# Tuning a helical minibinder against adenylylsulfate kinase

The starting design was a 63-residue, two-helix minibinder that laid its second helix across adenylylsulfate kinase from Pseudonocardiaceae.

Target sequence: MTTVLWLLGPSGVGKSTVAWQLHRLLDRGSYVDADQLGLCYPSTADDPENHRIKASGLGALWPEFKGSPLVVSGFLNTPEEARLYTDRLPGADITLCRLRVNRAELRARFLGRGWLPEHVDQALDDADALERADFADFTVDTDGRAPAEIAAEIRDRWPA

Starting design: SIIEELEEEIKILEKIIEELNSMIKKMSDEEGKEKQQLKNFLRQILREYDKAWELLEEAEAEQ

The two are predicted to dock like this:
């Protein structure tokens, strides 16, 4: 049985930095950025986020992680999207943790960098979708907190 | 150094972002499928850019 902690959250919430810090707290833990598995062009018409490619790639890697805890960061907005990945991870004990940031804070993080309005809007929409779908096993607030502090809370709350 | 590597990655991503934005702006509505595929790819590139900046900020804070 391999335990998996999957970090959810919109772009800009700090998923990758928290994931890195979290894996460092594990005894022989691993980290995979699932979004990088789908950095492919083109996407298919009915899968604009390349979820099927990402899930296929994660499934191909899965045998390499057996026996050790795995942290994954990846973009998921619905439980249906999450199931595409969990179906590829036979024998995994998967915990979904949502990183939450208030809308004003998220917007401020992007506007200081001069991002395109569409990218800021997409990140805000993703945060709203996660709030509405409410499918994570637990949520950790990130406002005003360092990544290491957030990771420590997740480690304490993760049942693995 | 890891900081220099991240700074170079950010520069490369900025060039890719500029190119994708330029391509998308020049496309007609009749090219809608390809235009949307480029927008999808741009969204993924922007996430890599955000990630690179987050890592750079953390690396600088650890110095």
């Amino acid at each position: 049985m391999t335990t998996v902690l999957w970090l959810l959250g919109p772009s800009g919430v700090g998923k990758s930095t928290v994931a890195w810090q979290l894996h460092r707290l594990l005894d022989r833990g691993s980290y995979v950025d699932a979004d990088q598995l789908g950095l492919c062009y083109p996407s298919t018409a009915d899968d604009p986020e390349n979820h099927r490619i990402k899930a296929s790639g994660l499934g191909a890697l899965w045998p390499e992680f057996k026996g050790s805890p795995l942290v994954v960061s990846g973009f998921l907005n619905t439980p249906e999207e999450a199931r595409l990945y969990t179906d590829r991870l036979p024998g995994a004990d998967i915990t979904l943790c949502r990183l939450r940031v208030n809308r004003a804070e998220l917007r401020a993080r992007f506007l200081g960098r001069g991002w395109l309005p569409e990218h800021v809007d997409q990140a805000l929409d993703d945060a709203d979708a996660l709030e509405r779908a409410d499918f994570a096993d637990f949520t950790v607030d990130t406002d005003g907190r360092a990544p290491a502090e957030i990771a420590a809370e997740i480690r304490d709350r993760w049942p693995a | 150094s890891i900081i220099e590597e991240l700074e170079e990655e950010i520069k490369i991503l900025e060039k890719i972002i500029e190119e994708l934005n330029s391509m998308i702006k020049k496309m007609s509505d009749e090219e809608g499928k390809e235009k949307q595929q480029l927008k999808n790819f741009l969204r993924q590139i922007l996430r890599e850019y955000d990630k690179a900046w987050e890592l750079l900020e953390e690396a600088e804070a650890e110095q």

Early in that helix, binder Q37, L38 and F41 gathered around target Y41. In the middle, binder R43 and R47 paired with target E49, and binder K51 with target D33. Farther along, binder D50 hydrogen-bonded to target S11, while binder W53 and E57 engaged target R113. All structures and binding outcomes here were computed from modelled interfaces, not measured.

## 1. L55F

L55F gave a far better predicted binder and became the working design. The leucine, late in the second helix, had only grazed target T17, whereas phenylalanine lay against S16, T17 and W20. Binder E58 also gained contact with target P147. The larger, flat ring probably covered a surface that leucine could not span.

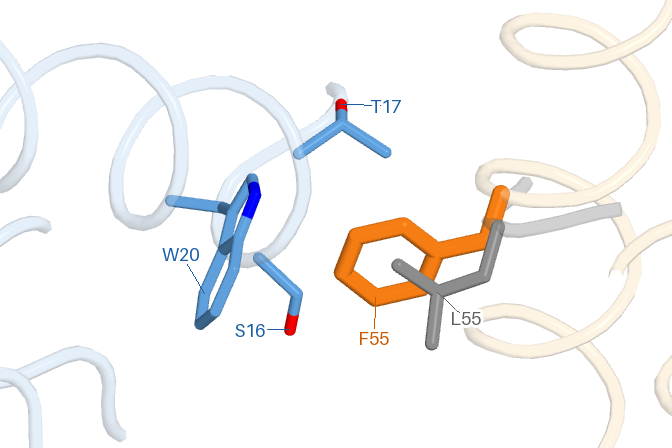
L55F, with the old side chain in gray, the new one in orange, and target S16, T17 and W20 in blue. Throughout, dashed lines are the polar contacts of just the one model drawn; the discussion ignores those that don't recur across predictions.

## 2. E34D/L38V/L46M/E54L

E34D/L38V/L46M/E54L ranked far lower and was dropped. Binder E54 had hydrogen-bonded to the target G14 backbone and formed a salt bridge with R113. Leucine still touched R113 but could make neither bond. L46M lost target H119, E34D lost a faint contact with target Y41, and V38 still reached that tyrosine. Losing the polar bonds at 54 was a plausible cause, though that change was not isolated.

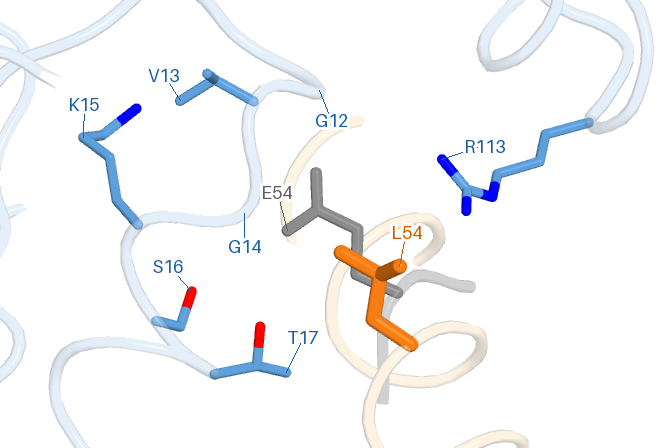
E54L beside target G12 through T17 and R113.

## 3. W53Q

W53Q left predicted binding about the same and was not kept. Tryptophan had rested on target R113, while glutamine leaned on W115, and binder D50 lost its salt bridge to R113. The large ring appeared dispensable here.

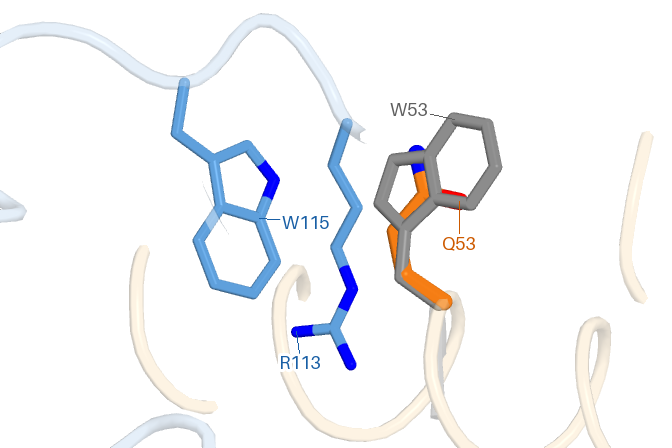
W53Q with target R113 and W115.

## 4. N21L/Q44R/F55L/E60K

N21L/Q44R/F55L/E60K was expected to reduce affinity sharply, so the working design stood. Reverting F55 gave up target S16 and W20, which probably explained part of the drop. Binder R44 hydrogen-bonded to target S43 and the backbones of G38, C40 and P48, but binder N40 lost its own bond to S43. Binder L21 met target L116, and K60 made no lasting contact.

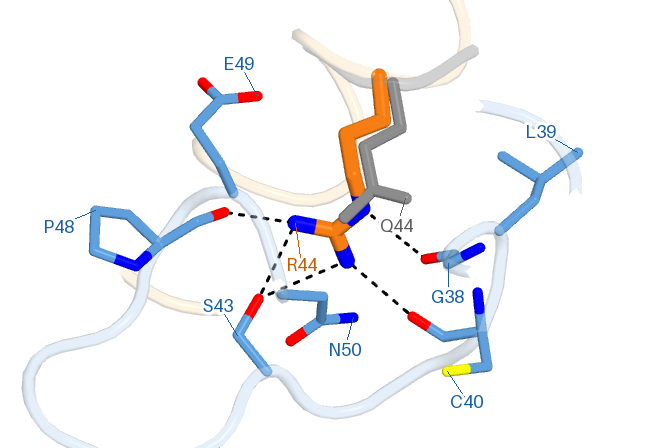
Q44R among target G38, C40, S43 and P48.

## 5. E34D

On its own, E34D made a poorer predicted binder and was discarded. The shorter acid lost only a glancing contact with target Y41, but its neighbors changed partners. Binder Q37 left target Y41 and P42 for A45, and binder N40 traded its bond to target S43 for the T44 backbone. That rearrangement may have mattered more than the direct loss.

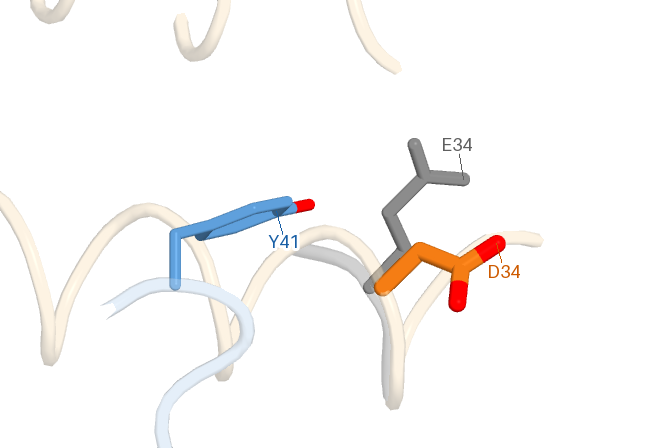
E34D near target Y41.

## 6. F41Y

With F41Y the ranking hardly moved, and phenylalanine stayed. The new tyrosine kept target C40 and Y41 but lost L39, and the salt bridge from binder D50 to target R113 disappeared. The added hydroxyl found no hydrogen-bond partner on the target.

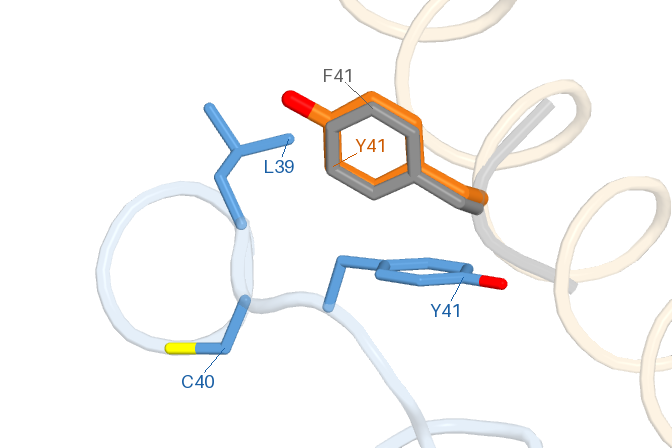
Binder F41Y with target L39, C40 and Y41.

## 7. Q44M/Y49A/D50N/E54D

Q44M/Y49A/D50N/E54D was predicted to strengthen binding, and all four changes joined F55 in the working design. The flexible, nonpolar M44 kept target L39 and also reached target E49 and N50. Binder N50 exchanged a salt bridge with target R113 for hydrogen bonds to R113 and S11, and added contact with F110. Binder D54 preserved the bonds to target G14 and R113, while A49 let go of target W115.

Neutralizing position 50 may have eased the crowding of acids around R113, but no single change could be credited.

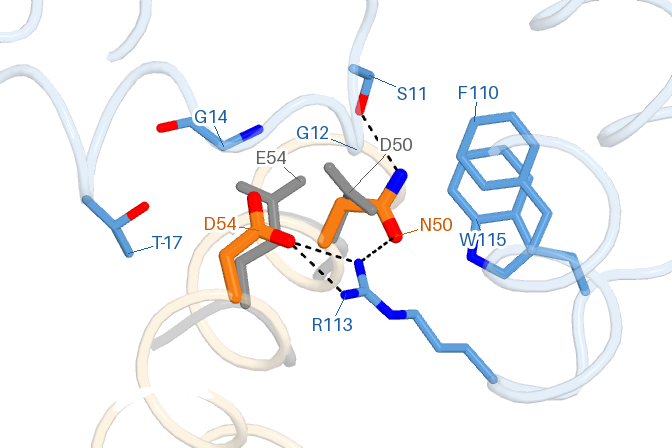
D50N and E54D with target S11, G14, F110, R113 and W115.

## 8. N40D/W53Y/F55L/E57D

N40D/W53Y/F55L/E57D ranked lower than the new working design and was set aside. Binder Y53 and D57 maintained their predecessors' interactions with target R113. The likelier costs were L55, which reached target T17 but not S16 or W20, and D40, which lost the hydrogen bond to target S43.

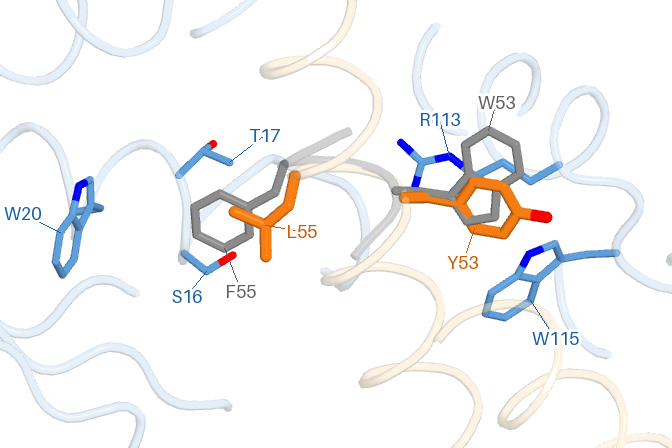
F55L and W53Y with target S16, T17, W20, R113 and W115.

## 9. E14Q

Predicted affinity was essentially unchanged by E14Q, which was not adopted. This first-helix position went from brushing target R113 to resting against W115, so the added contact brought no evident benefit.

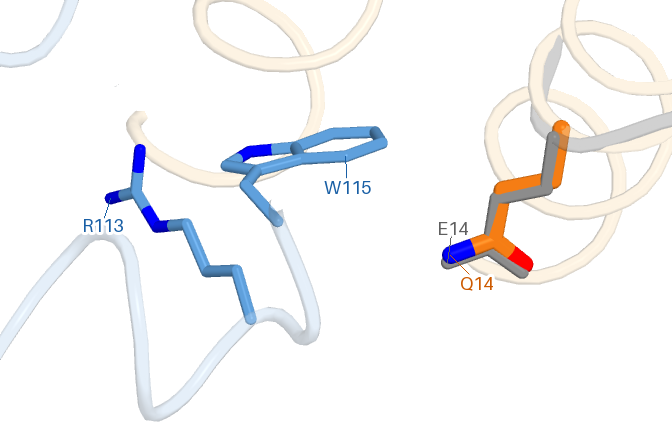
E14Q near target R113 and W115.

## 10. R43V/F55T

R43V/F55T was predicted to weaken binding and was rejected. Valine could not replace the salt bridge from R43 to target E49, and the small threonine only skimmed target T17, leaving S16 and W20 behind. Either loss could have contributed.

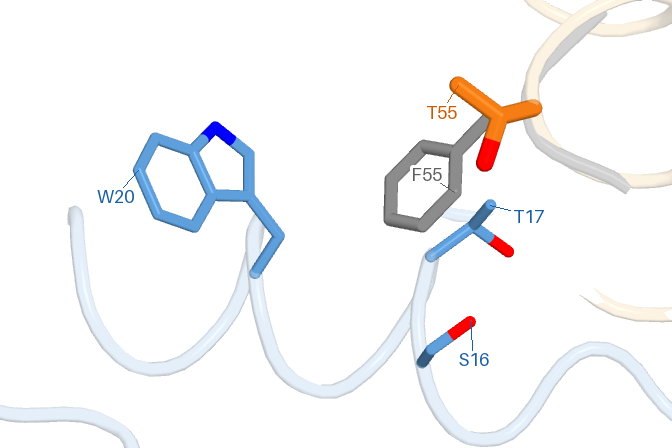
F55T facing target S16, T17 and W20.

## 11. F41V/N50Y

A far poorer predicted binder came from F41V/N50Y, and neither change was kept. Binder Y50 still touched target F110, R113 and W115, but the hydrogen bonds to S11 and R113 were gone. Binder V41 lost target L39 and C40. The pair seemed to put a bulky ring where a compact amide fitted, while removing one from a surface that suited it.

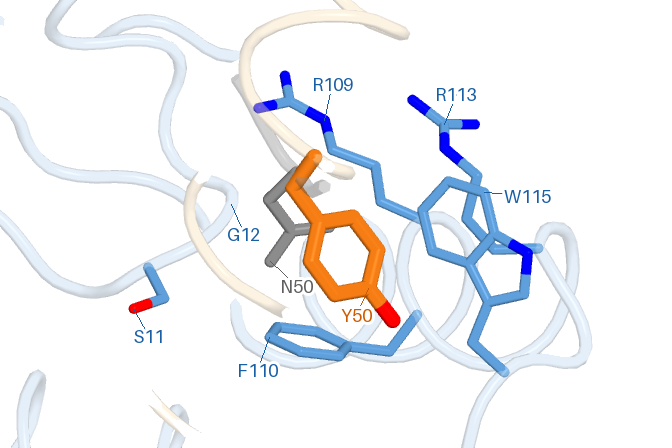
N50Y among target S11, G12, F110, R113 and W115.

## 12. L38F

L38F ranked about level with the working design, so leucine remained. Both side chains sat against target Y41, and the ring picked up no further partner.

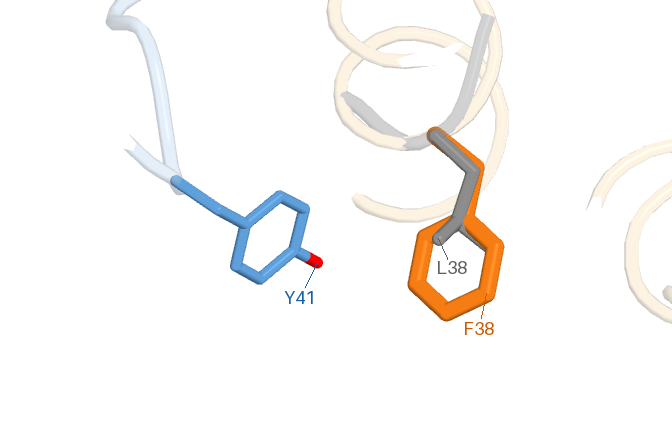
L38F beside target Y41.

## 13. L38Y/F41L/L46S/N50I

L38Y/F41L/L46S/N50I was expected to reduce affinity and went no further. Binder Y38 and L41 scarcely reached target Y41, and the small S46 retained only a trace of contact with target W115 and H119. Binder I50 stayed against target S11, F110 and W115 without asparagine's hydrogen bonds. Thinner nonpolar contact and lost polar bonds probably shared the blame.

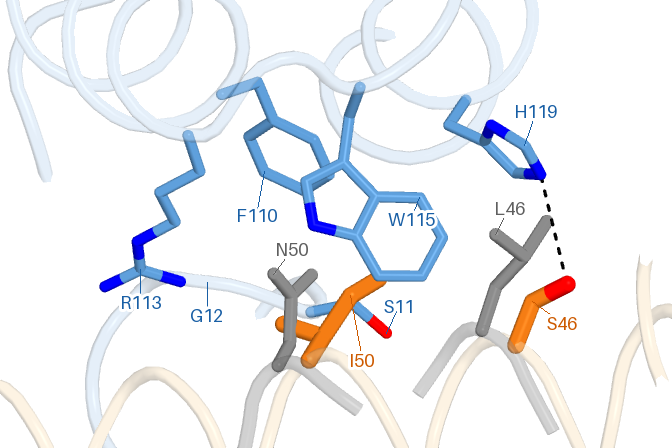
N50I and L46S with target S11, F110, R113, W115 and H119.

## 14. K15E

K15E made no appreciable difference to predicted binding and was not carried forward. Neither side chain at this first-helix position held a contact with the target, which likely explained why the charge reversal was tolerated.

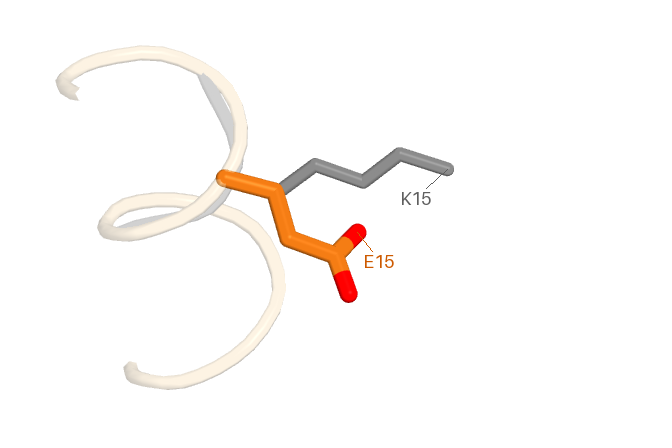
K15E, with no target residue near enough to be drawn.

## 15. S22E/E30K/M44R/F55L

S22E/E30K/M44R/F55L ranked much lower, leaving the working design intact. Binder positions 22 and 30 stayed clear of the target. As in design 4, R44 bonded to target S43 and the nearby backbone, binder N40 lost S43, and L55 fell short of target S16 and W20. Because R44 only ever appeared with F55L, its own effect remained unknown.

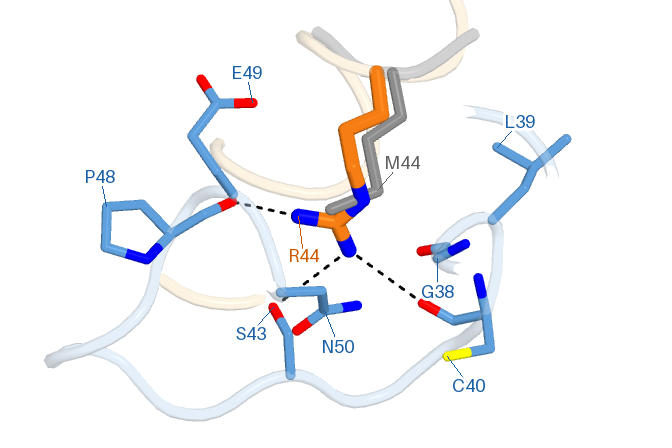
M44R among target G38, C40, S43 and P48.

## 16. N21E/E58L

N21E/E58L was expected to enhance affinity, and both changes were kept. Binder N21 had hardly reached the target from the first helix, but the longer glutamate lay against target L116 and hydrogen-bonded to H119. E58L exchanged target Q21 and P147 for T17, a partner shared with F55. Binder L42 also met target H119, and R43 added target Q122 and a salt bridge to D126. Either change, or both, could have driven the gain.

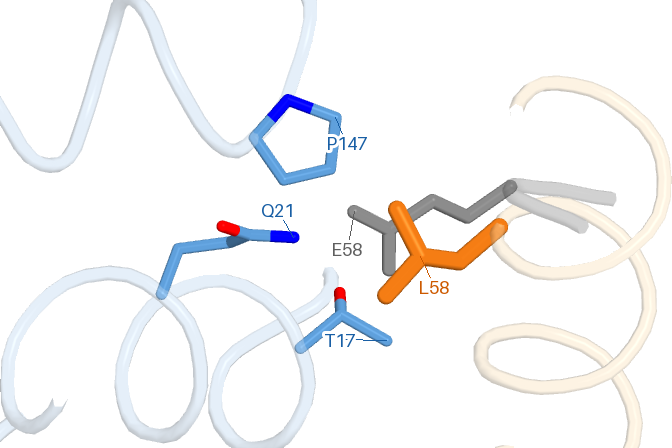
E58L with target T17, Q21 and P147.

## What the predictions favor

Design 16 was the best overall and a far better predicted binder than the start, carrying N21E/Q44M/Y49A/D50N/E54D/L55F/E58L.

Final sequence: SIIEELEEEIKILEKIIEELESMIKKMSDEEGKEKQQLKNFLRMILREANKAWDFLELAEAEQ

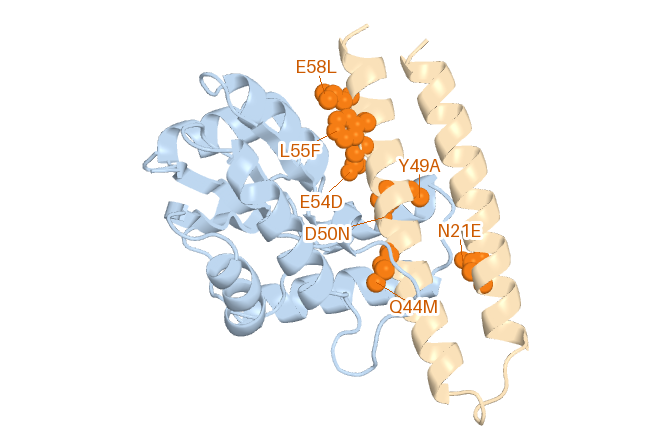
The final complex, with the target pale blue, the binder pale orange and the side chains changed from the start shown as orange spheres.

The predictions most clearly favored phenylalanine at binder position 55, against target S16, T17 and W20. It helped alone, and every design that replaced it ranked lower.

Evidence from combined changes pointed to a compact amide at 50 and an acid at 54, serving target S11, G14 and R113. It also supported an aromatic ring at 41 beside target C40 and Y41, leucine at 46 against target W115 and H119, and retaining binder N40 and R43 for target S43 and E49. Binder M44, E21 and L58 belonged to favorable sets, without individual proof.

Binder positions 14, 15, 38 and 53 tolerated the single changes tried, with no predicted gain. The predictions argued against shortening E34, shrinking the side chains at 41 or 55, and putting hydrophobic groups in place of the polar ones at 50 and 54.